# A nanobody against a mycobacterial AIR synthase-related protein

A glutamate projected from the loop just beyond a helix, in the middle of the site this nanobody covered, with two of the binder's positive side chains reaching toward it. The target was an AIR synthase-related protein from Mycobacteriaceae, possibly a single domain of it. All structures and binding effects described here were computed, and none was measured in a laboratory.

Target: QTALEINTGCWILGVSSFDLGLHSNGYSLARHVLLEIDRMDLFGQVEEFGRTLGEELLEPTRIYAKDCLALAAETEVRTFCHVTGGGLAGNLARVIPDGLVAELDRGSWTPGPIFAMIAQRGRIERAEMEKTFNMGVGMVAVVAPEDVDRALAVLTARHIDCWTLGTIKKSGKDSGSESALLVGQHPRF

Starting nanobody: QVQLVESGGGLVQAGGSLRLSCAASGFTFSEVRLAWYRQAPGKEREWVAAISAFSGSTRYADSVKGRFTISRDNAKNTVYLQMNSLKPEDTAVYYCNVKYFDEELGLRHYWGQGTQVTVSA

Folding the sequences together gives this model.
């Protein structure tokens, strides 16, 4: 084993994203709903975004390499996961060892308004949204419980919005096939 | 190629001291957090001490606080563990560890081969 063992009690820290986490599927879905069905103006100001629709859709993807280096150099981080196509739970599941589950608390954050708009106007179920988009979480870090505050401080000093997103628990008898689960409800979505 | 080579282990009587060294190569030593772990027979590998790359802060497991000191010499690419007031419970194979972040491969952990420390009553 080349990695430190992720174990029960580790914390999952979330890092905000301003992009959609778009790959070709997600971009196609967003474009279809907003531009082709609803025929929204790319140059039109959208109050919920505080900018034009086009500006929101073209938000650049943050490159997290230097942030990951800082965390690894200063804290007991166990792994990182960049949230891309396939969504938060799908991406995180690939790095969680057998016998453990990442429990991700929807109550810990509110996805940005673009996600609610896409879901509402496209009449898309939350589960599909969560599989298609990052829902406002750009990256996660799994850290030892004693290092949570230090890890948040490192990220905050780098001007990154970050928070405690969830925890690592043992798999239950009924949850043995799922390595990452979203639980609870967003405060607003 | 990352290499970590531990040395300085041996047999010592309770109350004695040893200094472990870990020579490292294959990465920019000054930019990585380094740690010592240990594994006693029949037990899981456990963390002992760590030293940060930039802040230089040190952290210790409760079982070794006040007895062990981790330090680094970036000019020699070497991390040390000074072990004082050794107890039979400190008997284990001691491993040097580095966490290395690679943009393509993600977070990787590298281990040395280990060095045996045996503390007799």
């Amino acid at each position: 084993q080349t990695a430190l063992e992720i174990n029960t009690g580790c914390w999952i820290l979330g890092v905000s994203s301003f992009d959609l986490g778009l790959h070709s599927n997600g971009y196609s879905l967003a474009r279809h709903v907003l531009l082709e069905i609803d025929r929204m103006d790319l140059f039109g100001q959208v109050e919920e975004f505080g900018r034009t629709l086009g500006e929101e859709l073209l938000e650049p993807t943050r490159i997290y390499a230097k942030d990951c280096l800082a965390l690894a150099a200063e804290t007991e981080v166990r792994t990182f996961c960049h949230v891309t196509g396939g969504g938060l739970a799908g991406n995180l599941a690939r790095v969680i060892p057998d016998g453990l589950v990442a429990e991700l608390d929807r109550g810990s954050w509110t996805p940005g308004p673009i996600f609610a708009m896409i879901a509402q106007r496209g009449r898309i179920e939350r589960a599909e949204m969560e599989k298609t988009f990052n829902m406002g979480v750009g990256m996660v870090a799994v850290v030892a419980p004693e290092d949570v505050d230090r890890a948040l401080a490192v990220l905050t000093a780098r001007h990154i919005d970050c928070w405690t997103l969830g925890t690592i628990k043992k798999s239950g008898k009924d949850s043995g096939s799922e390595s990452a689960l979203l639980v609870g409800q967003h405060p607003r979505f | 190629q990352v290499q970590l080579v531990e040395s300085g282990g041996g047999l010592v009587q309770a109350g004695g001291s040893l200094r472990l060294s870990c020579a490292a190569s294959g990465f920019t030593f000054s930019e990585v957090r380094l740690a010592w772990y240990r594994q006693a027979p029949g037990k899981e590998r456990e963390w002992v001490a760590a030293i940060s790359a930039f802040s230089g802060s040190t952290r210790y497991a409760d079982s070794v606080k006040g007895r062990f000191t981790i330090s680094r010499d970036n000019a020699k690419n070497t991390v040390y563990l000074q072990m004082n007031s050794l107890k039979p419970e400190d008997t284990a194979v001691y491993y040097c560890n580095v966490k290395y972040f690679d943009e393509e491969l993600g977070l990787r952990h590298y281990w040395g081969q280990g060095t045996q420390v045996t503390v007799s009553a």

Numbering is sequential along each chain and follows no antibody scheme. The central glutamate was the target's Glu76. The binder's CDR2 loop lay against target Ala73 and Glu74, while CDR3 covered a largely nonpolar surface running from the helix to target Phe80 on a strand. Each round started from the baseline, the best design up to that point.

## 1. L107K

The binder's Leu107, in CDR3, packed against target Val77, Arg78 and Phe80. With lysine there, the nanobody was less likely to bind, by the model, and the baseline stood. No reliable bound arrangement emerged. A positive charge was probably unwelcome among nonpolar groups and next to an arginine.

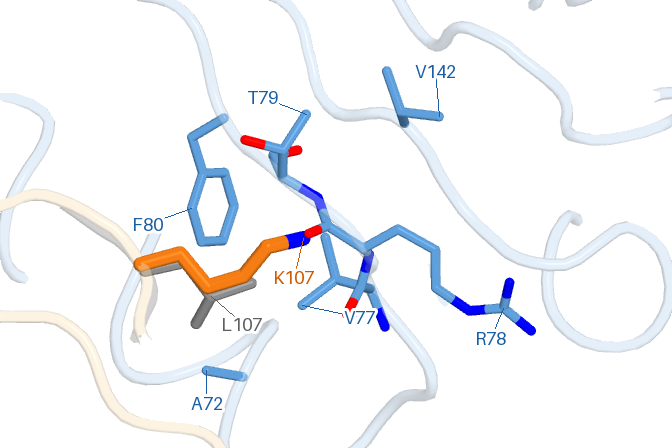
L107K laid onto the earlier pose near target Val77, Arg78 and Phe80, with the old side chain gray, the new one orange and target residues blue. Throughout, dashed lines are the polar contacts of just the one model drawn; the description keeps to bonds found in a majority of the models.

## 2. S52A

Ser52, in the binder's CDR2, rested against target Glu74. Changing it to alanine strengthened predicted binding and gave a new baseline. Ala52 kept the contact, and binder Arg33 now packed on target Glu76. The serine had made no hydrogen bond to the target, so removing its hydroxyl may have eased burial at little cost.

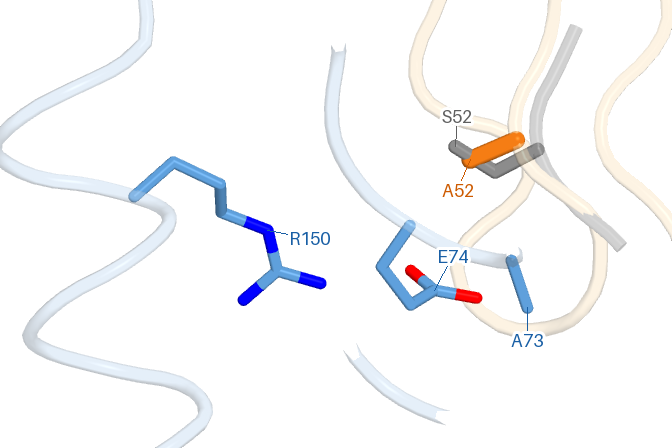
S52A beside target Ala73, Glu74 and Arg150.

## 3. R33K + A53G + K99T + H109S

The binder's Arg33 (CDR1) packed on target Ala73, Thr75 and Glu76, and both it and Lys99 (CDR3) formed salt bridges with Glu76. Binder Ala53 (CDR2) lay on target Ala73, sharing a backbone hydrogen bond, while His109 (CDR3) only grazed target Glu5. Predicted binding was stronger, and all four substitutions were carried forward.

Lys33 kept its salt bridge and hydrogen-bonded to the target's Thr75 backbone, although it sat near the like charge of Arg78. Gly53 retained the backbone bond. Thr99 gave up its salt bridge, but binder Arg59 formed one with Glu76, and Ser109 settled on target Leu4. The rearranged charges may have helped, though no single substitution could be credited.

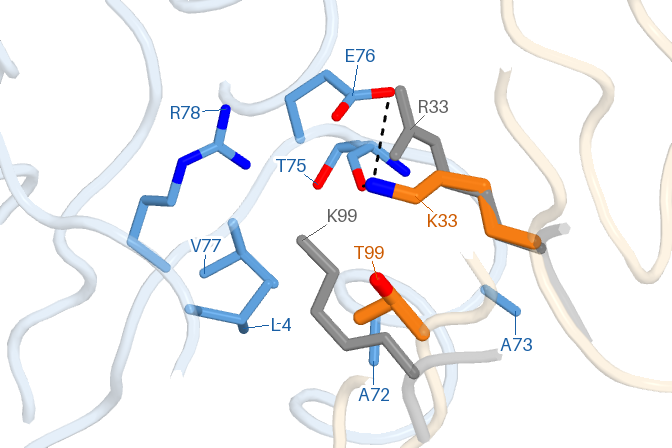
R33K and K99T near target Thr75, Glu76 and Arg78.

## 4. Y100V

The binder's Tyr100, in CDR3, just brushed target Ala72. Valine left predicted binding essentially unchanged and was not adopted. It made no steady contact, and binder Arg59 lost a hydrogen bond to the target's Glu74 backbone. Apparently neither that bond nor the ring contributed much.

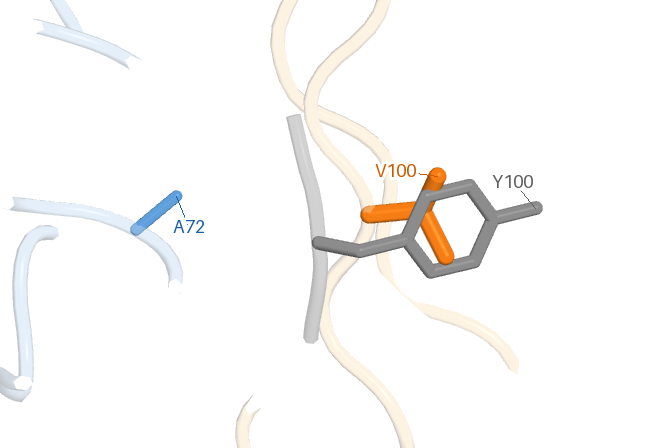
Y100V near target Ala72.

## 5. F54E

Phe54, in the binder's CDR2, covered target Leu69, Ala73 and Glu74, and its backbone hydrogen-bonded to Glu74. Predicted binding was weaker with glutamate, so phenylalanine stayed. The backbone bond survived, but the packing vanished and the new carboxylate lay near that of Glu74. Lost nonpolar contact and charge repulsion probably both counted.

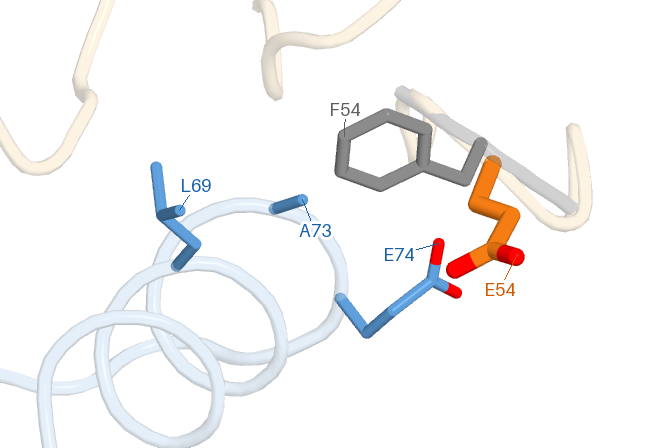
F54E beside target Leu69, Ala73 and Glu74.

## 6. K33H

The binder's Lys33 paired with target Glu76 and reached the backbone of Thr75. Histidine made the design less likely to bind, by the model, and was dropped. His33 still packed there and hydrogen-bonded to Glu76, but the salt bridge and backbone bond were gone. Shorter and mostly uncharged, it was presumably a poorer partner for the carboxylate.

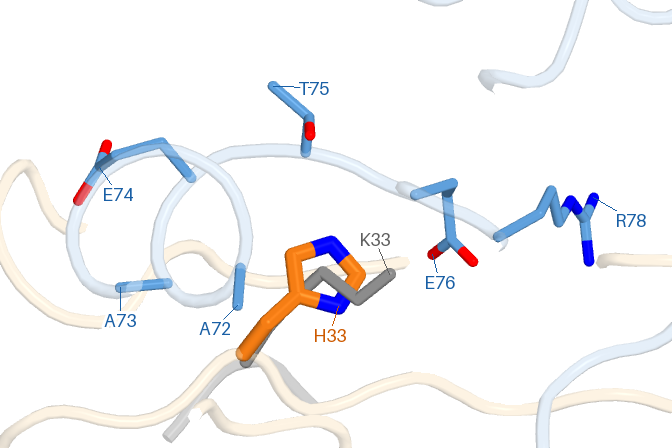
K33H near target Ala73, Thr75 and Glu76.

## 7. K33R + A52S + T99Q + R108Q

Alongside Lys33 with its salt bridge, the binder's Ala52 packed on target Glu74, Thr99 lightly touched target Leu4 and Ala72, and Arg108 (CDR3) hydrogen-bonded to target Gln1. The combination weakened predicted binding, leaving the baseline in place.

New hydrogen bonds did form, from Ser52 to target Glu74 and from Gln99 to the target backbone at Ala72 and Thr75. Arg33 kept the salt bridge, but binder Arg59 lost its own, and Gln108 made no lasting contact. The new bonds seemingly did not cover the losses, though the four effects could not be separated.

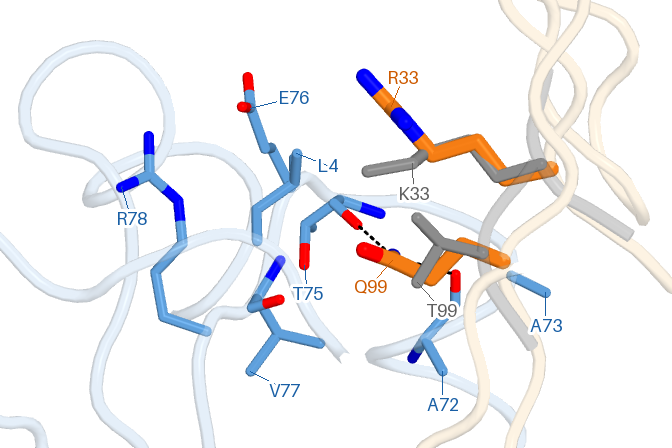
K33R and T99Q near target Ala72, Thr75 and Glu76.

## 8. V32A

Val32, in the binder's CDR1, had no steady contact with the target. With alanine, predicted binding was much stronger, and this design became the baseline. Ala32 made no steady contact either. Elsewhere, binder Arg59 gained packing on target Glu76 and Trp111 on target Ala3, while two other contacts lapsed. These shifts did not explain so large a gain; the smaller side chain may have let the loop settle differently.

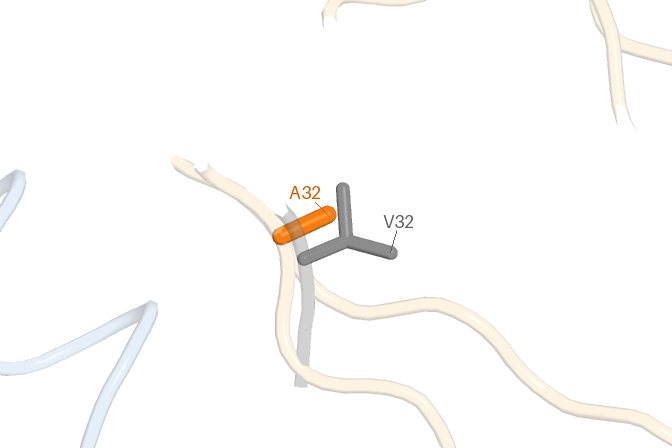
V32A, with no target residue close enough to be drawn.

## 9. G53L + F54P + R59K + L107D

In the binder's CDR2, Gly53 and Phe54 held target Ala73 and Glu74 through backbone hydrogen bonds, and Arg59 paired with target Glu76. Leu107 lay among target Leu4, Ala72, Val77, Arg78 and Phe80. The variant was far less likely to bind, by the model, and was discarded.

Its placement on the target was uncertain. Leucine could have crowded the helix, proline lacks a backbone NH to donate, and aspartate brought charge to a nonpolar patch. Any of these, or the shortening at position 59, might have contributed.

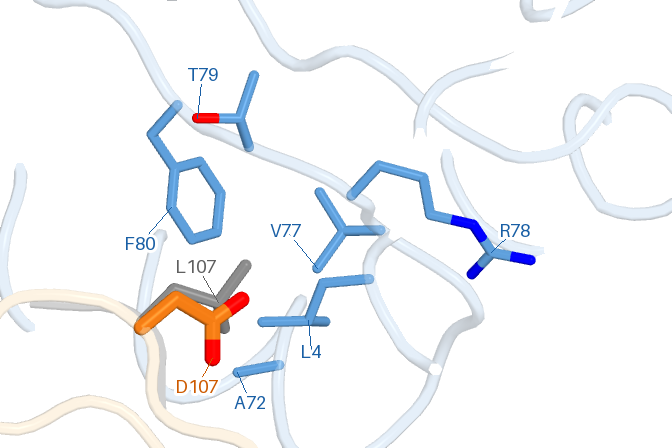
L107D laid onto the earlier pose near target Leu4, Val77 and Phe80.

## 10. L107E

This round changed only the binder's Leu107, in its cluster around target Val77 and Phe80. Predicted binding was far weaker, and the baseline held. Again no dependable complex was obtained. Although target Arg78 might have attracted a glutamate, both signs of charge had now fared poorly here, suggesting that the patch needed hydrocarbon contact.

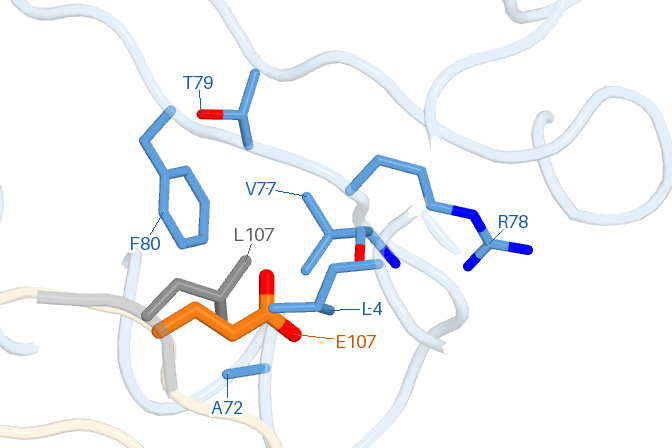
L107E laid onto the earlier pose near target Val77, Arg78 and Phe80.

## 11. R59H

The binder's Arg59 formed a salt bridge with target Glu76 while packing against the similarly charged target Arg150. Histidine weakened predicted binding greatly and was not kept. His59 packed on and hydrogen-bonded to Arg150 but no longer reached Glu76, and binder Lys33 lost its bond to the target backbone. The salt bridge was probably worth more than relief from the neighbouring positive charge.

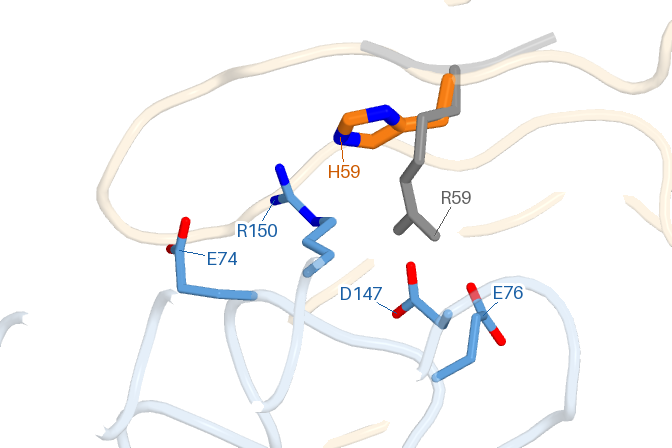
R59H near target Glu76, Asp147 and Arg150.

## 12. L107I

The binder's Leu107, packed between target Leu4, Ala72, Val77, Arg78 and Phe80, was exchanged for its isomer. Predicted binding was weaker, so leucine remained. Ile107 kept those partners except Arg78, and the hydrogen bond from binder Lys33 to the target backbone disappeared. Shape seemed to matter as well as nonpolar character, since isoleucine branches closer to the backbone.

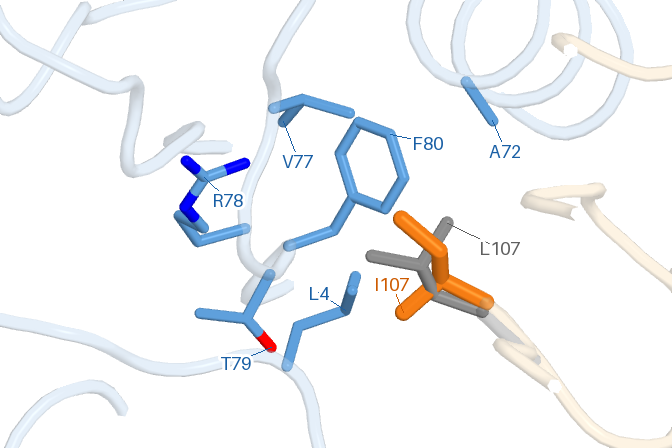
L107I among target Leu4, Val77, Arg78 and Phe80.

## 13. F101V

Phe101, in the binder's CDR3, spanned target Ala65, Cys68, Leu69 and Phe80. By the model, the valine variant was much less likely to bind, and it was set aside. Val101 reached only Leu69, and binder Glu103 lost contact with target Ala65. Valine was probably too small to bridge helix and strand.

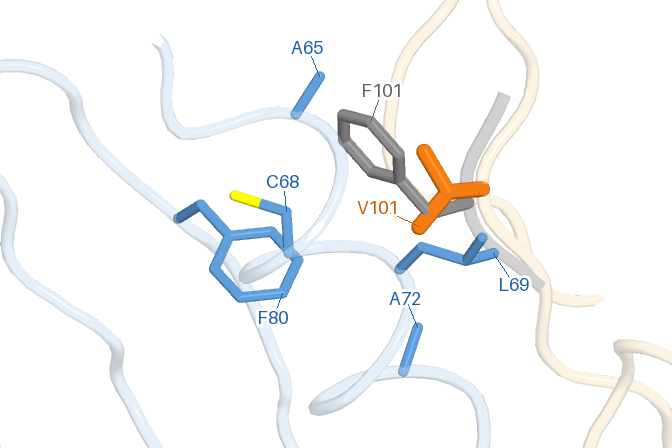
F101V near target Ala65, Cys68, Leu69 and Phe80.

## 14. T99V + Y100R + F101Y + L107Y

Of these four binder CDR3 residues, Thr99 and Tyr100 skimmed target Ala72, while Phe101 and Leu107 both packed on target Phe80 and its surroundings. Predicted binding became much weaker, and the baseline was retained. The variant could not be placed reliably. The two tyrosines may have brought too much bulk and polarity to closely fitted positions, but neither was tested alone.

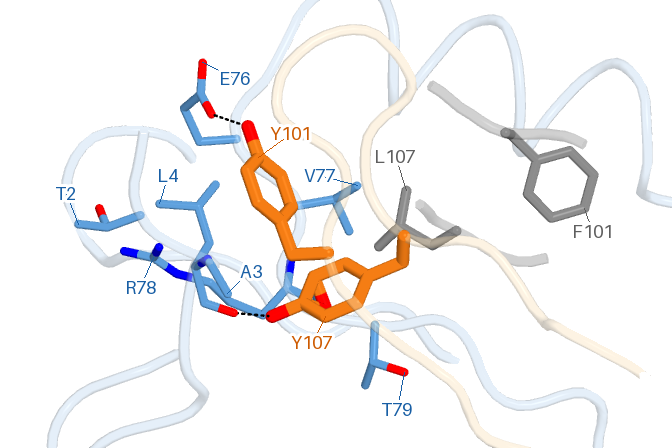
L107Y and F101Y laid onto the earlier pose near target Leu4, Val77 and Arg78.

## 15. S55R

Ser55, in the binder's CDR2, hydrogen-bonded to target Glu74 through both backbone and side chain. Arginine made predicted binding far weaker and was rejected. No trustworthy bound structure resulted. Despite the opposite charge, a long side chain probably could not reproduce serine's short-range hold on the glutamate.

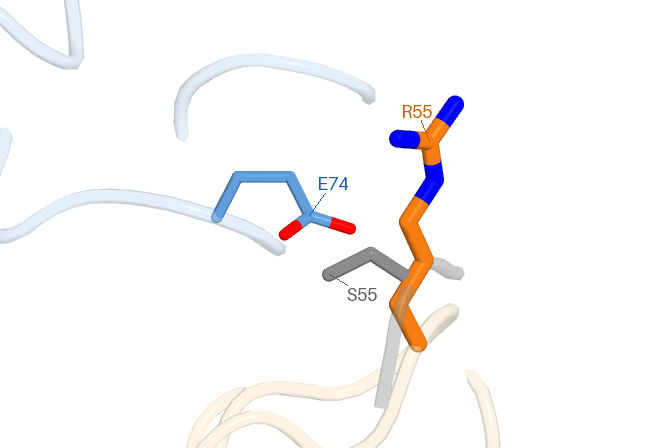
S55R laid onto the earlier pose beside target Glu74.

## The resulting design

The best design came from round 8 and carried V32A + R33K + S52A + A53G + K99T + H109S. Its predicted binding was much stronger than the starting nanobody's, and its interface was modelled with confidence.

Final nanobody: QVQLVESGGGLVQAGGSLRLSCAASGFTFSEAKLAWYRQAPGKEREWVAAIAGFSGSTRYADSVKGRFTISRDNAKNTVYLQMNSLKPEDTAVYYCNVTYFDEELGLRSYWGQGTQVTVSA

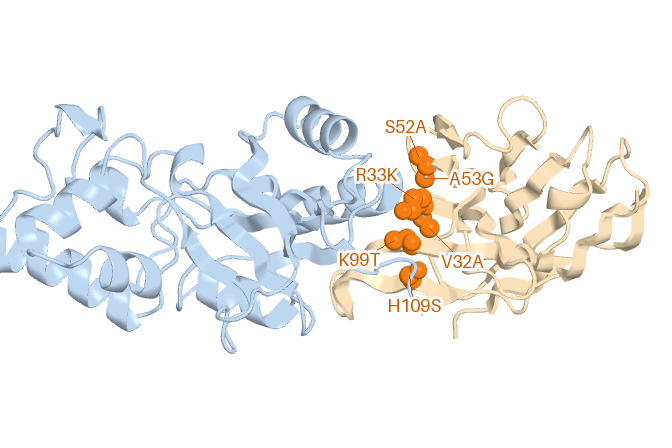
The final complex, with the target pale blue, the binder pale orange and side chains that differ from the start as orange spheres.

## What the target wanted

The predictions favored close nonpolar packing around target Phe80, supplied by a phenylalanine at binder position 101 and a leucine at 107. Around target Glu76, they favored long, positive side chains, the binder's Lys33 and Arg59. At target Ala73 and Glu74, they favored a compact CDR2, with Ala52, the backbone bond of Gly53, the ring of Phe54 and the hydroxyl of Ser55. Alanine was preferred at binder position 32 despite making no steady contact, while position 100 tolerated valine.

The changes to avoid, by the model, were charge or altered branching at binder position 107, a small side chain at 101, histidine at 33 or 59, an acid at 54 and arginine at 55.